The target is the peptidase S24/S26A/S26B/S26C domain-containing protein from Devosia sp. 66-22.

Target sequence: MPKSVTEWGHCYYVPVTFTHLEPRACEGETLVFDRAKAATRGDLVCIRPKADPNNVLVGVLVSKGAKVFRVALSLDGSAVVTGKLNTAELHPAIGVMSTRLDTPEGREVHRRNVAKRQAVA

Starting minibinder sequence: QISAYAIFDGLEIEFDLDYLRKNEERIKKVMKLVREMIERSERNESLRAMLREILRILEEMLEEFNQ

All structures and changes in binding described here are computed predictions, not measurements.

## Variant 1

What does Asp9Asn/Glu12Gln/Asn44Tyr do, in the binder's loops and second strand?

Result: It ranks far better and becomes the incumbent, the design carried forward. Asn9 still touches target Pro49 but removes a negative charge near target Asp52, plausibly easing repulsion. Tyr44 newly hydrogen-bonds to that aspartate and leans on target Asn55, while Gln12 keeps the backbone bond to target Thr82. The edits' shares cannot be separated.

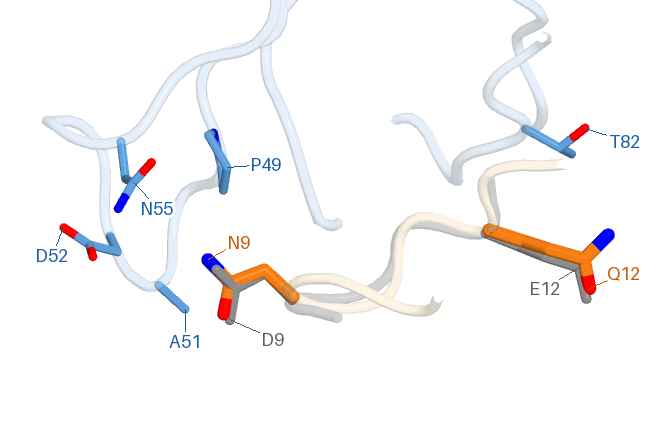
Asp9Asn/Glu12Gln, with old side chains gray, new ones orange, and target residues including Pro49, Asp52 and Thr82 blue. Throughout, dashed lines are the polar contacts of just the one model drawn; only those that persist from model to model count as bonds in the text.

## Variant 2

How does Asn9Thr/Phe15Glu/Asp16Arg/Arg26Val fare?

Result: It ranks far worse, with no reliable bound structure. One possible cause is the charge replacing Phe15, a second-strand residue that lies against target Ala79 in the incumbent.

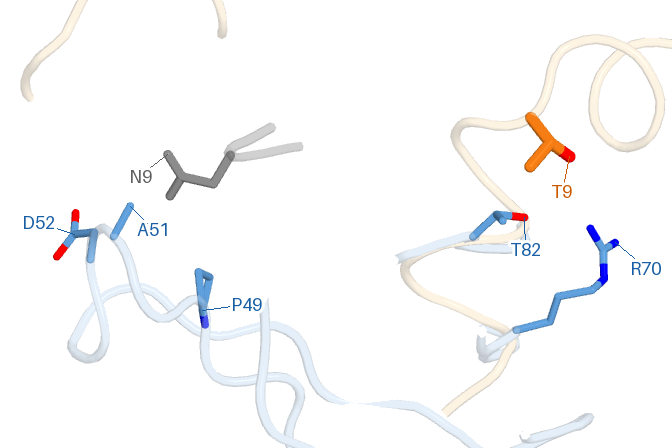
Asn9Thr, overlaid on the incumbent's pose, with target Pro49, Ala51 and Asp52.

## Variant 3

What follows from Leu20Tyr/Met37Leu/Arg43Lys/Met50Glu, spread over three helices and a loop?

Result: These edits are predicted to stabilize the complex and are kept. Where Leu20 only rests against target Ser78, tyrosine also hydrogen-bonds to its backbone and side chain, a likely contribution. Binder position 37 stays marginal, and 43 and 50 make no lasting contact.

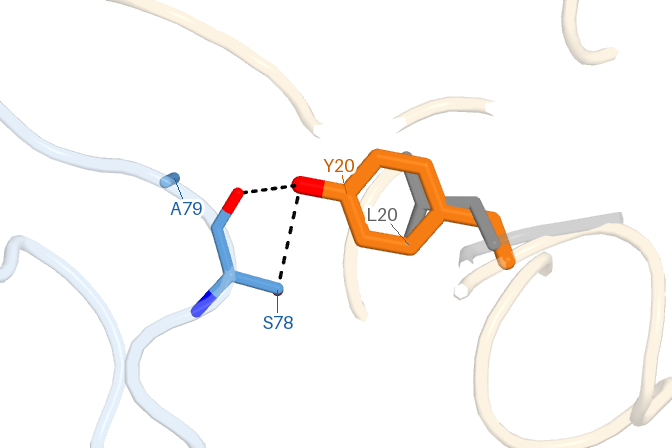
Leu20Tyr with target Ser78 and Ala79.

## Variant 4

Does the added hydrophobic surface of Gln12Val/Ile13Phe/Lys32Phe/Ser41Phe matter?

Result: The ranking is essentially unchanged, and the incumbent stays. Phe13 and Phe41 both reach target Leu57, but binder Phe8 loses it, and binder Leu11 leaves target Ile47. Gains and losses may cancel.

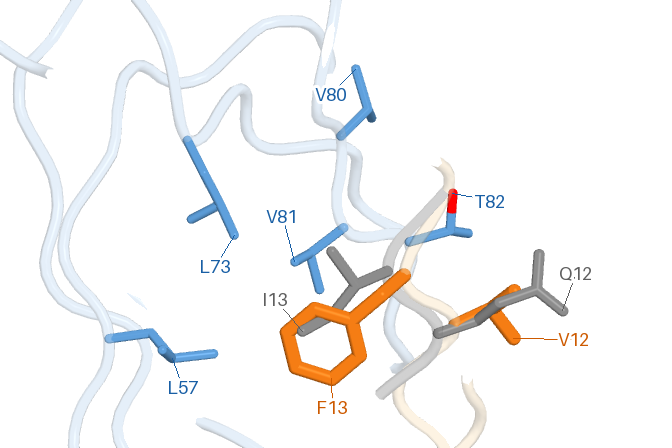
Gln12Val/Ile13Phe with target Leu57, Leu73, Val81 and Thr82.

## Variant 5

What if Leu11Tyr/Glu36Asp enlarges a strand residue and shortens a helix residue?

Result: The pair is predicted to destabilize the complex greatly. Tyr11 keeps leucine's contacts and adds others, including target Phe69 and Thr87. Asp36, however, loses glutamate's hydrogen bonds to target Thr19 and only grazes target Phe18. Its shorter reach may be responsible, though tyrosine could also fit poorly.

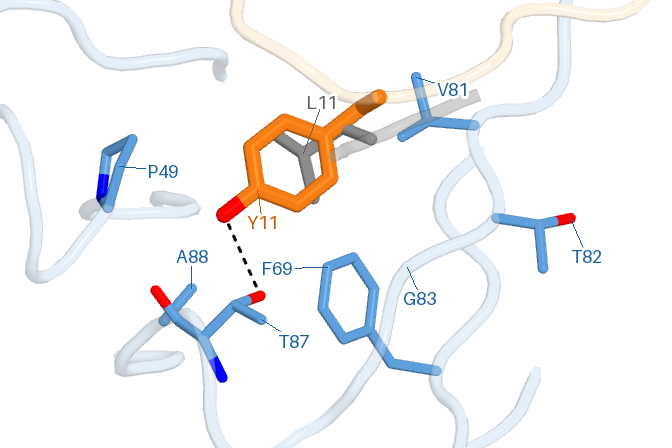
Leu11Tyr with target Pro49, Phe69, Val81 and Thr87.

## Variant 6

How does the second helix respond to Leu33Ser/Arg40Trp?

Result: The variant ranks far worse and cannot be placed reliably on the target. Serine may forfeit the packing of Leu33 against target His20, or tryptophan may crowd a spot where Arg40 makes only glancing contact.

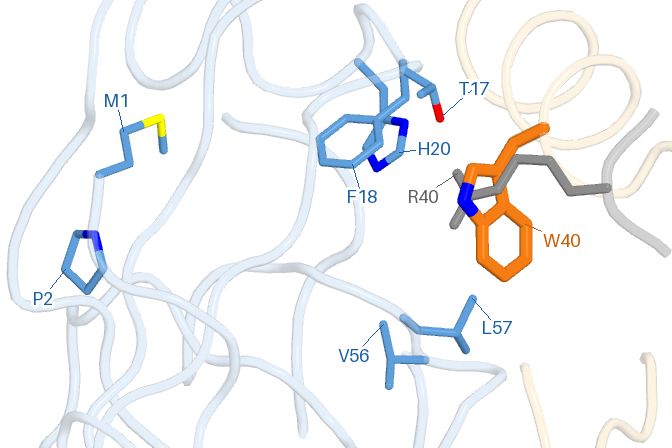
Arg40Trp with target Phe18, His20 and Val56.

## Variant 7

What happens with the smaller side chains of Tyr20Met/Arg40Gly?

Result: This design ranks better and takes over. Met20 stays against target Ser78 without tyrosine's hydrogen bonds, Gly40 only skims the target, and binder Leu33 regains target Leu73. Removing arginine may let the second helix settle, outweighing the lost bonds.

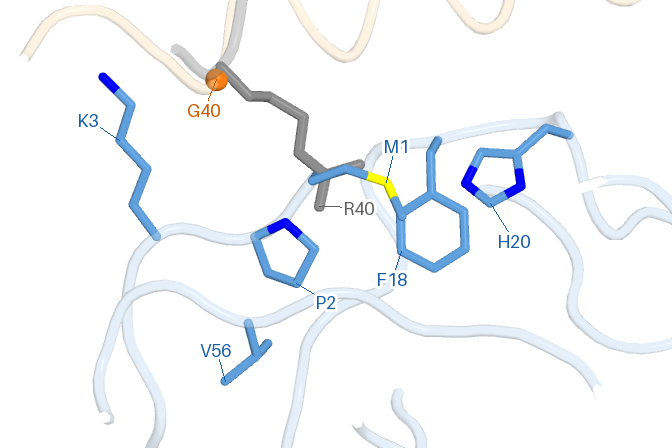
Arg40Gly with target Met1, Lys3, Phe18 and His20.

## Variant 8

Where does Ile13Leu/Phe15Ser/Tyr19Gln rank?

Result: It ranks far worse, and its placement is uncertain. In the incumbent, Ile13 meets target Val81, Phe15 meets target Ala79, and Tyr19 covers target Asp76 and Ser78. Trading both rings for polar groups probably strips packing from around the paired strands.

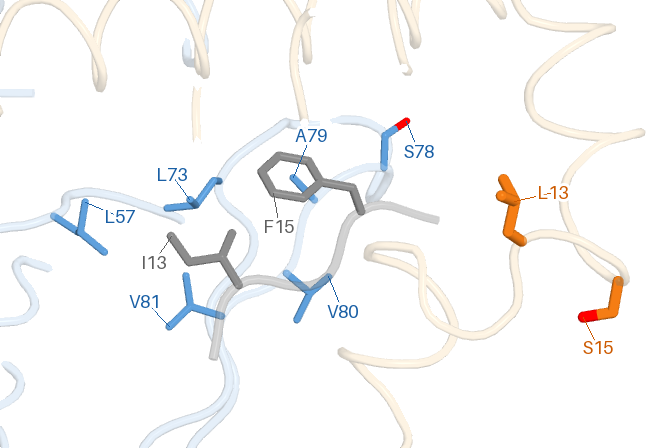
Ile13Leu/Phe15Ser, overlaid on the incumbent's pose, with target Leu73, Ala79 and Val81.

## Variant 9

What comes of Leu11Asn/Asp16Leu/Met20Val/Glu36Met?

Result: The set ranks far worse, and no trustworthy complex emerges. Asparagine seems ill suited to the place of Leu11 among the target's nonpolar Ile47, Phe69 and Val81, and methionine cannot reproduce the hydrogen bonds from Glu36 to target Thr19. The other edits may contribute too.

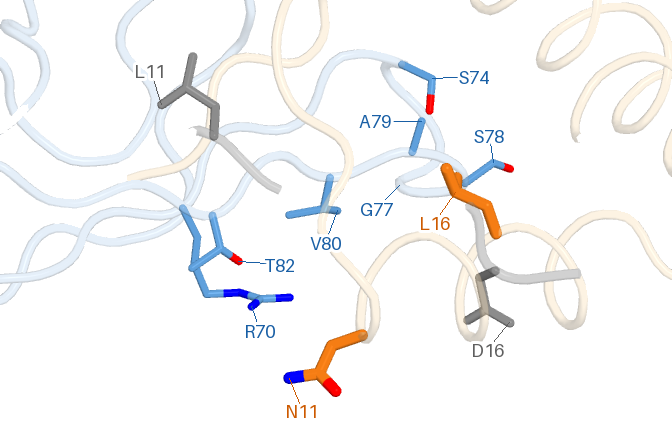
Leu11Asn/Asp16Leu, overlaid on the incumbent's pose, with target Ser78, Val80 and Thr82.

## Variant 10

What is the effect of replacing two glutamates, in Glu14Asp/Glu42Leu?

Result: Strong destabilization of the complex is predicted. Leu42 gives up the loop's salt bridge to target Lys3. Asp14 retains the backbone bond to target Val80, but aspartate generally suits strands less well, so either edit could be costly.

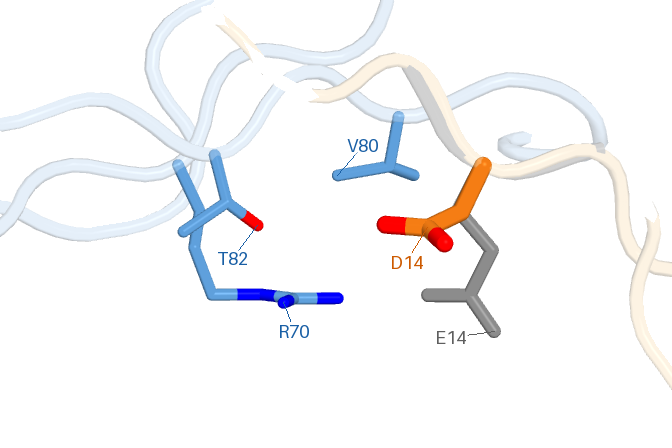
Glu14Asp with target Arg70, Val80 and Thr82.

## Variant 11

What if Arg26Trp/Tyr44Val adds an aromatic residue to a helix and takes one from a loop?

Result: The design ranks far worse. Trp26 turns a faint contact into packing against target Asp76 and Ser78, with a hydrogen bond to the latter. But target Asp52 loses both its hydrogen bond from binder Tyr44 and its salt bridge with binder Lys43, which appear to matter more.

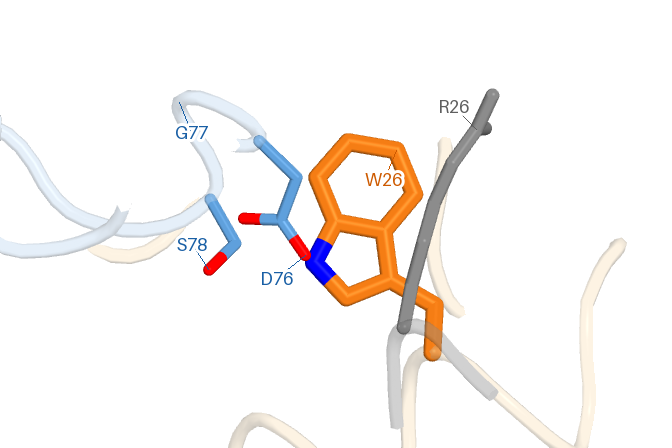
Arg26Trp with target Asp76, Gly77 and Ser78.

## Variant 12

How does Asn9Leu/Glu14Tyr/Glu42Phe/Tyr44Ser compare with the incumbent?

Result: It ranks far worse, without a dependable binding geometry. The side chains linking Glu42 to target Lys3 and Tyr44 to target Asp52 disappear together, which may leave their loop unanchored.

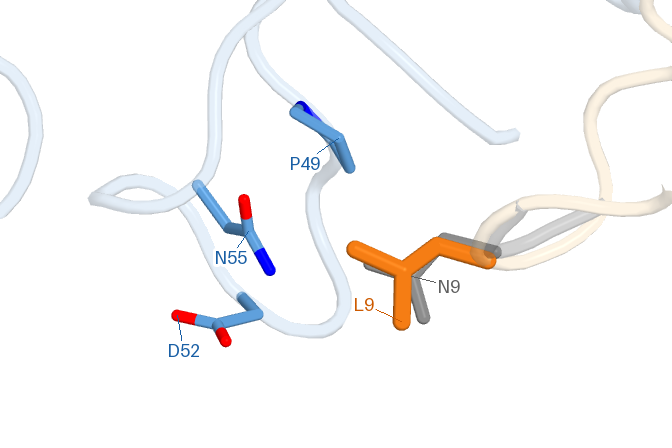
Asn9Leu with target Pro49, Asp52 and Asn55.

## Variant 13

What about Asp18Glu/Met20Tyr, in the first helix?

Result: The pair is predicted to stabilize the complex and is carried forward. Tyr20 restores the hydrogen bonds to target Ser78, now with binder Gly40 in place. Position 18 makes no steady contact either way, so tyrosine is the likelier cause, suggesting that variant 7 gains despite its methionine.

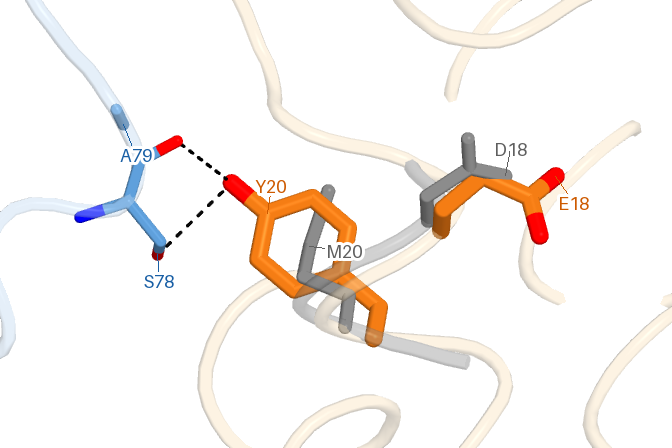
Asp18Glu/Met20Tyr with target Ser78 and Ala79.

## Variant 14

What does Glu36Ile/Leu37Phe/Gly40Trp/Lys43His do around the end of the second helix?

Result: It is predicted to destabilize the complex severely. Phe37 gains packing against target Leu73, and Trp40 against target Pro2, Asn55 and Leu57. Yet Ile36 drops the hydrogen bonds to target Thr19, and His43 the salt bridge to target Asp52. Added bulk apparently cannot replace these polar links.

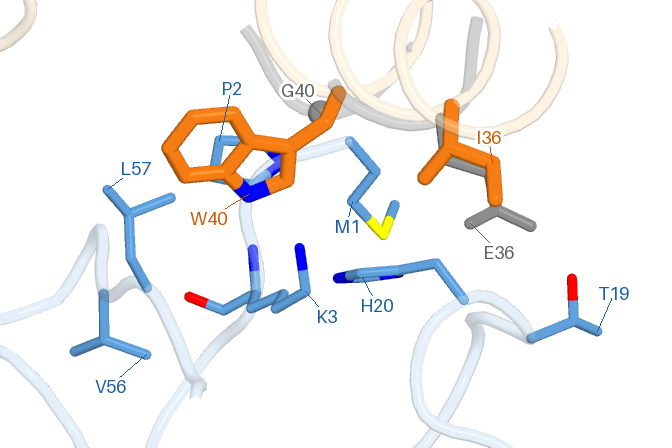
Glu36Ile/Gly40Trp with target Pro2, Thr19, His20 and Leu57.

## Variant 15

How does the first strand respond to Ser3Arg/Phe8Ile?

Result: The variant ranks far worse. The ring of Phe8 spans target Pro49, Asn55 and Leu57, whereas the shorter isoleucine holds none of them. Binder position 3 stays off the interface, pointing toward the lost ring.

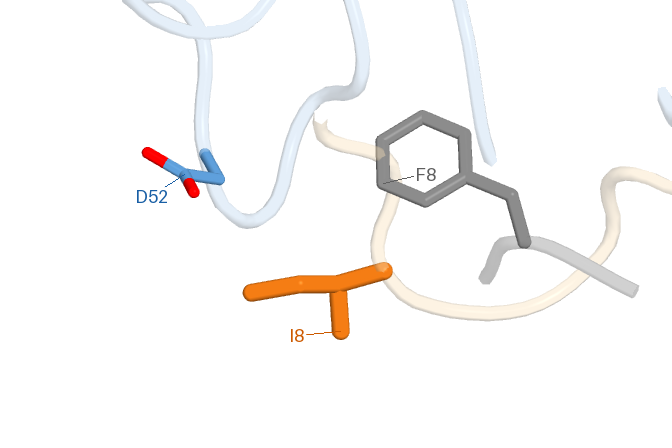
Phe8Ile with target Asp52, the old binder overlaid on the new pose.

## Variant 16

And the same isoleucine in different company, Phe8Ile/Lys32Arg/Glu60Arg?

Result: This ranks worse than the incumbent. Ile8 merely brushes target Asn55 and Leu57, and binder position 60 remains out of contact. Arg32 hydrogen-bonds to target Thr19 where lysine only packs, perhaps softening the loss. Two setbacks sharing Phe8Ile implicate it, though neither isolates it.

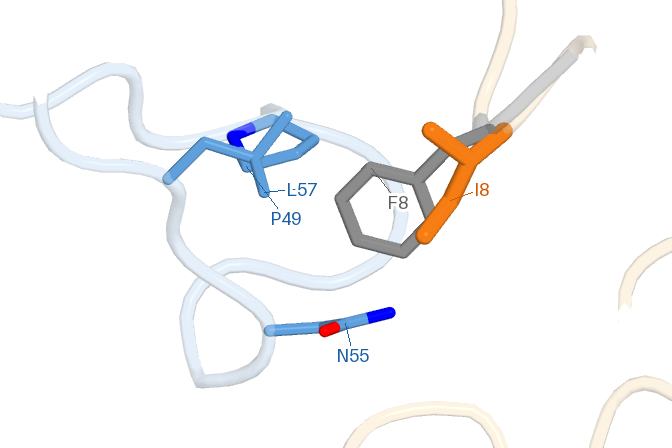
Phe8Ile with target Pro49, Asn55 and Leu57.

## Variant 17

What do the helix edits Val30Ala/Arg52Glu/Met61Asp change?

Result: The design ranks about level, and the incumbent is retained. None of these positions steadily touches the target, before or after. Binder Leu11 and Leu33 slip from target Phe69 and Leu73, respectively, at no evident cost.

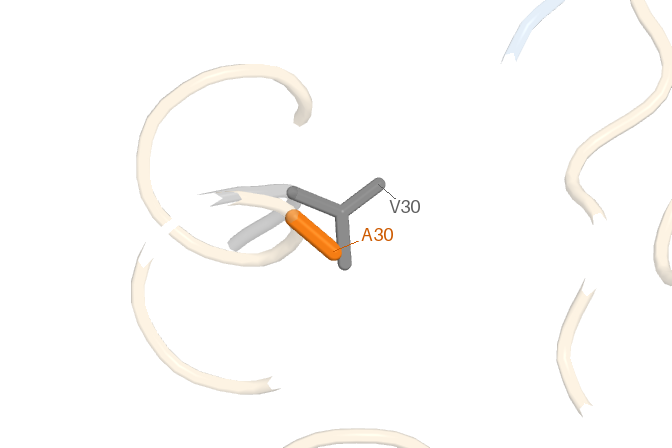
Val30Ala, with no target residue near enough to draw.

## What the predictions favor

The best design is variant 13, which ranks far better than the start and has a confidently modelled interface. It carries Asp9Asn/Glu12Gln/Asp18Glu/Leu20Tyr/Met37Leu/Arg40Gly/Arg43Lys/Asn44Tyr/Met50Glu.

Final sequence: QISAYAIFNGLQIEFDLEYYRKNEERIKKVMKLVRELIEGSEKYESLRAELREILRILEEMLEEFNQ

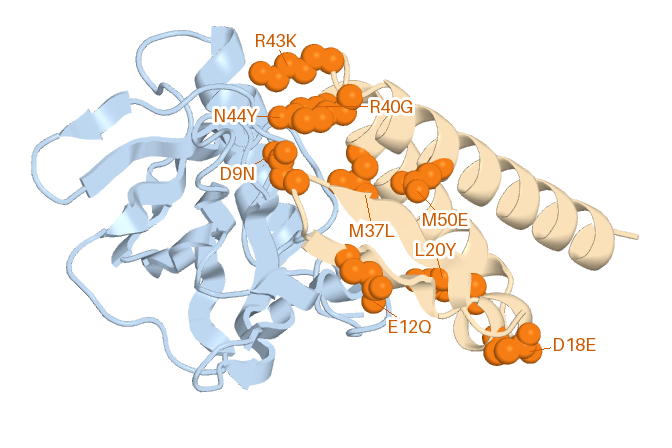
The final complex, target pale blue and binder pale orange, with side chains that differ from the start as orange spheres.

So what does this target want? Every variant combines edits, so these preferences are inferences. The predictions favor a binder strand whose positions 12, 14 and 16 pair through their backbones with target Thr82, Val80 and Ser78. Nonpolar side chains support it: a ring at 8 and, less certainly, leucine at 11 and 33, a hydrophobic residue at 13 and phenylalanine at 15. Tyrosines at 19 and 20 offer both packing and hydrogen bonds around target Asp76 and Ser78.

Around this core, the predictions favor matched polar partners: binder Glu36 for target Thr19, Glu42 for target Lys3, and Lys43 and Tyr44 for target Asp52, with neutral asparagine at 9 and glycine at 40. They disfavor negative charge beside target Asp52, polar replacements in the nonpolar patch, and trading the polar links at 36 and 42 to 44 for extra bulk.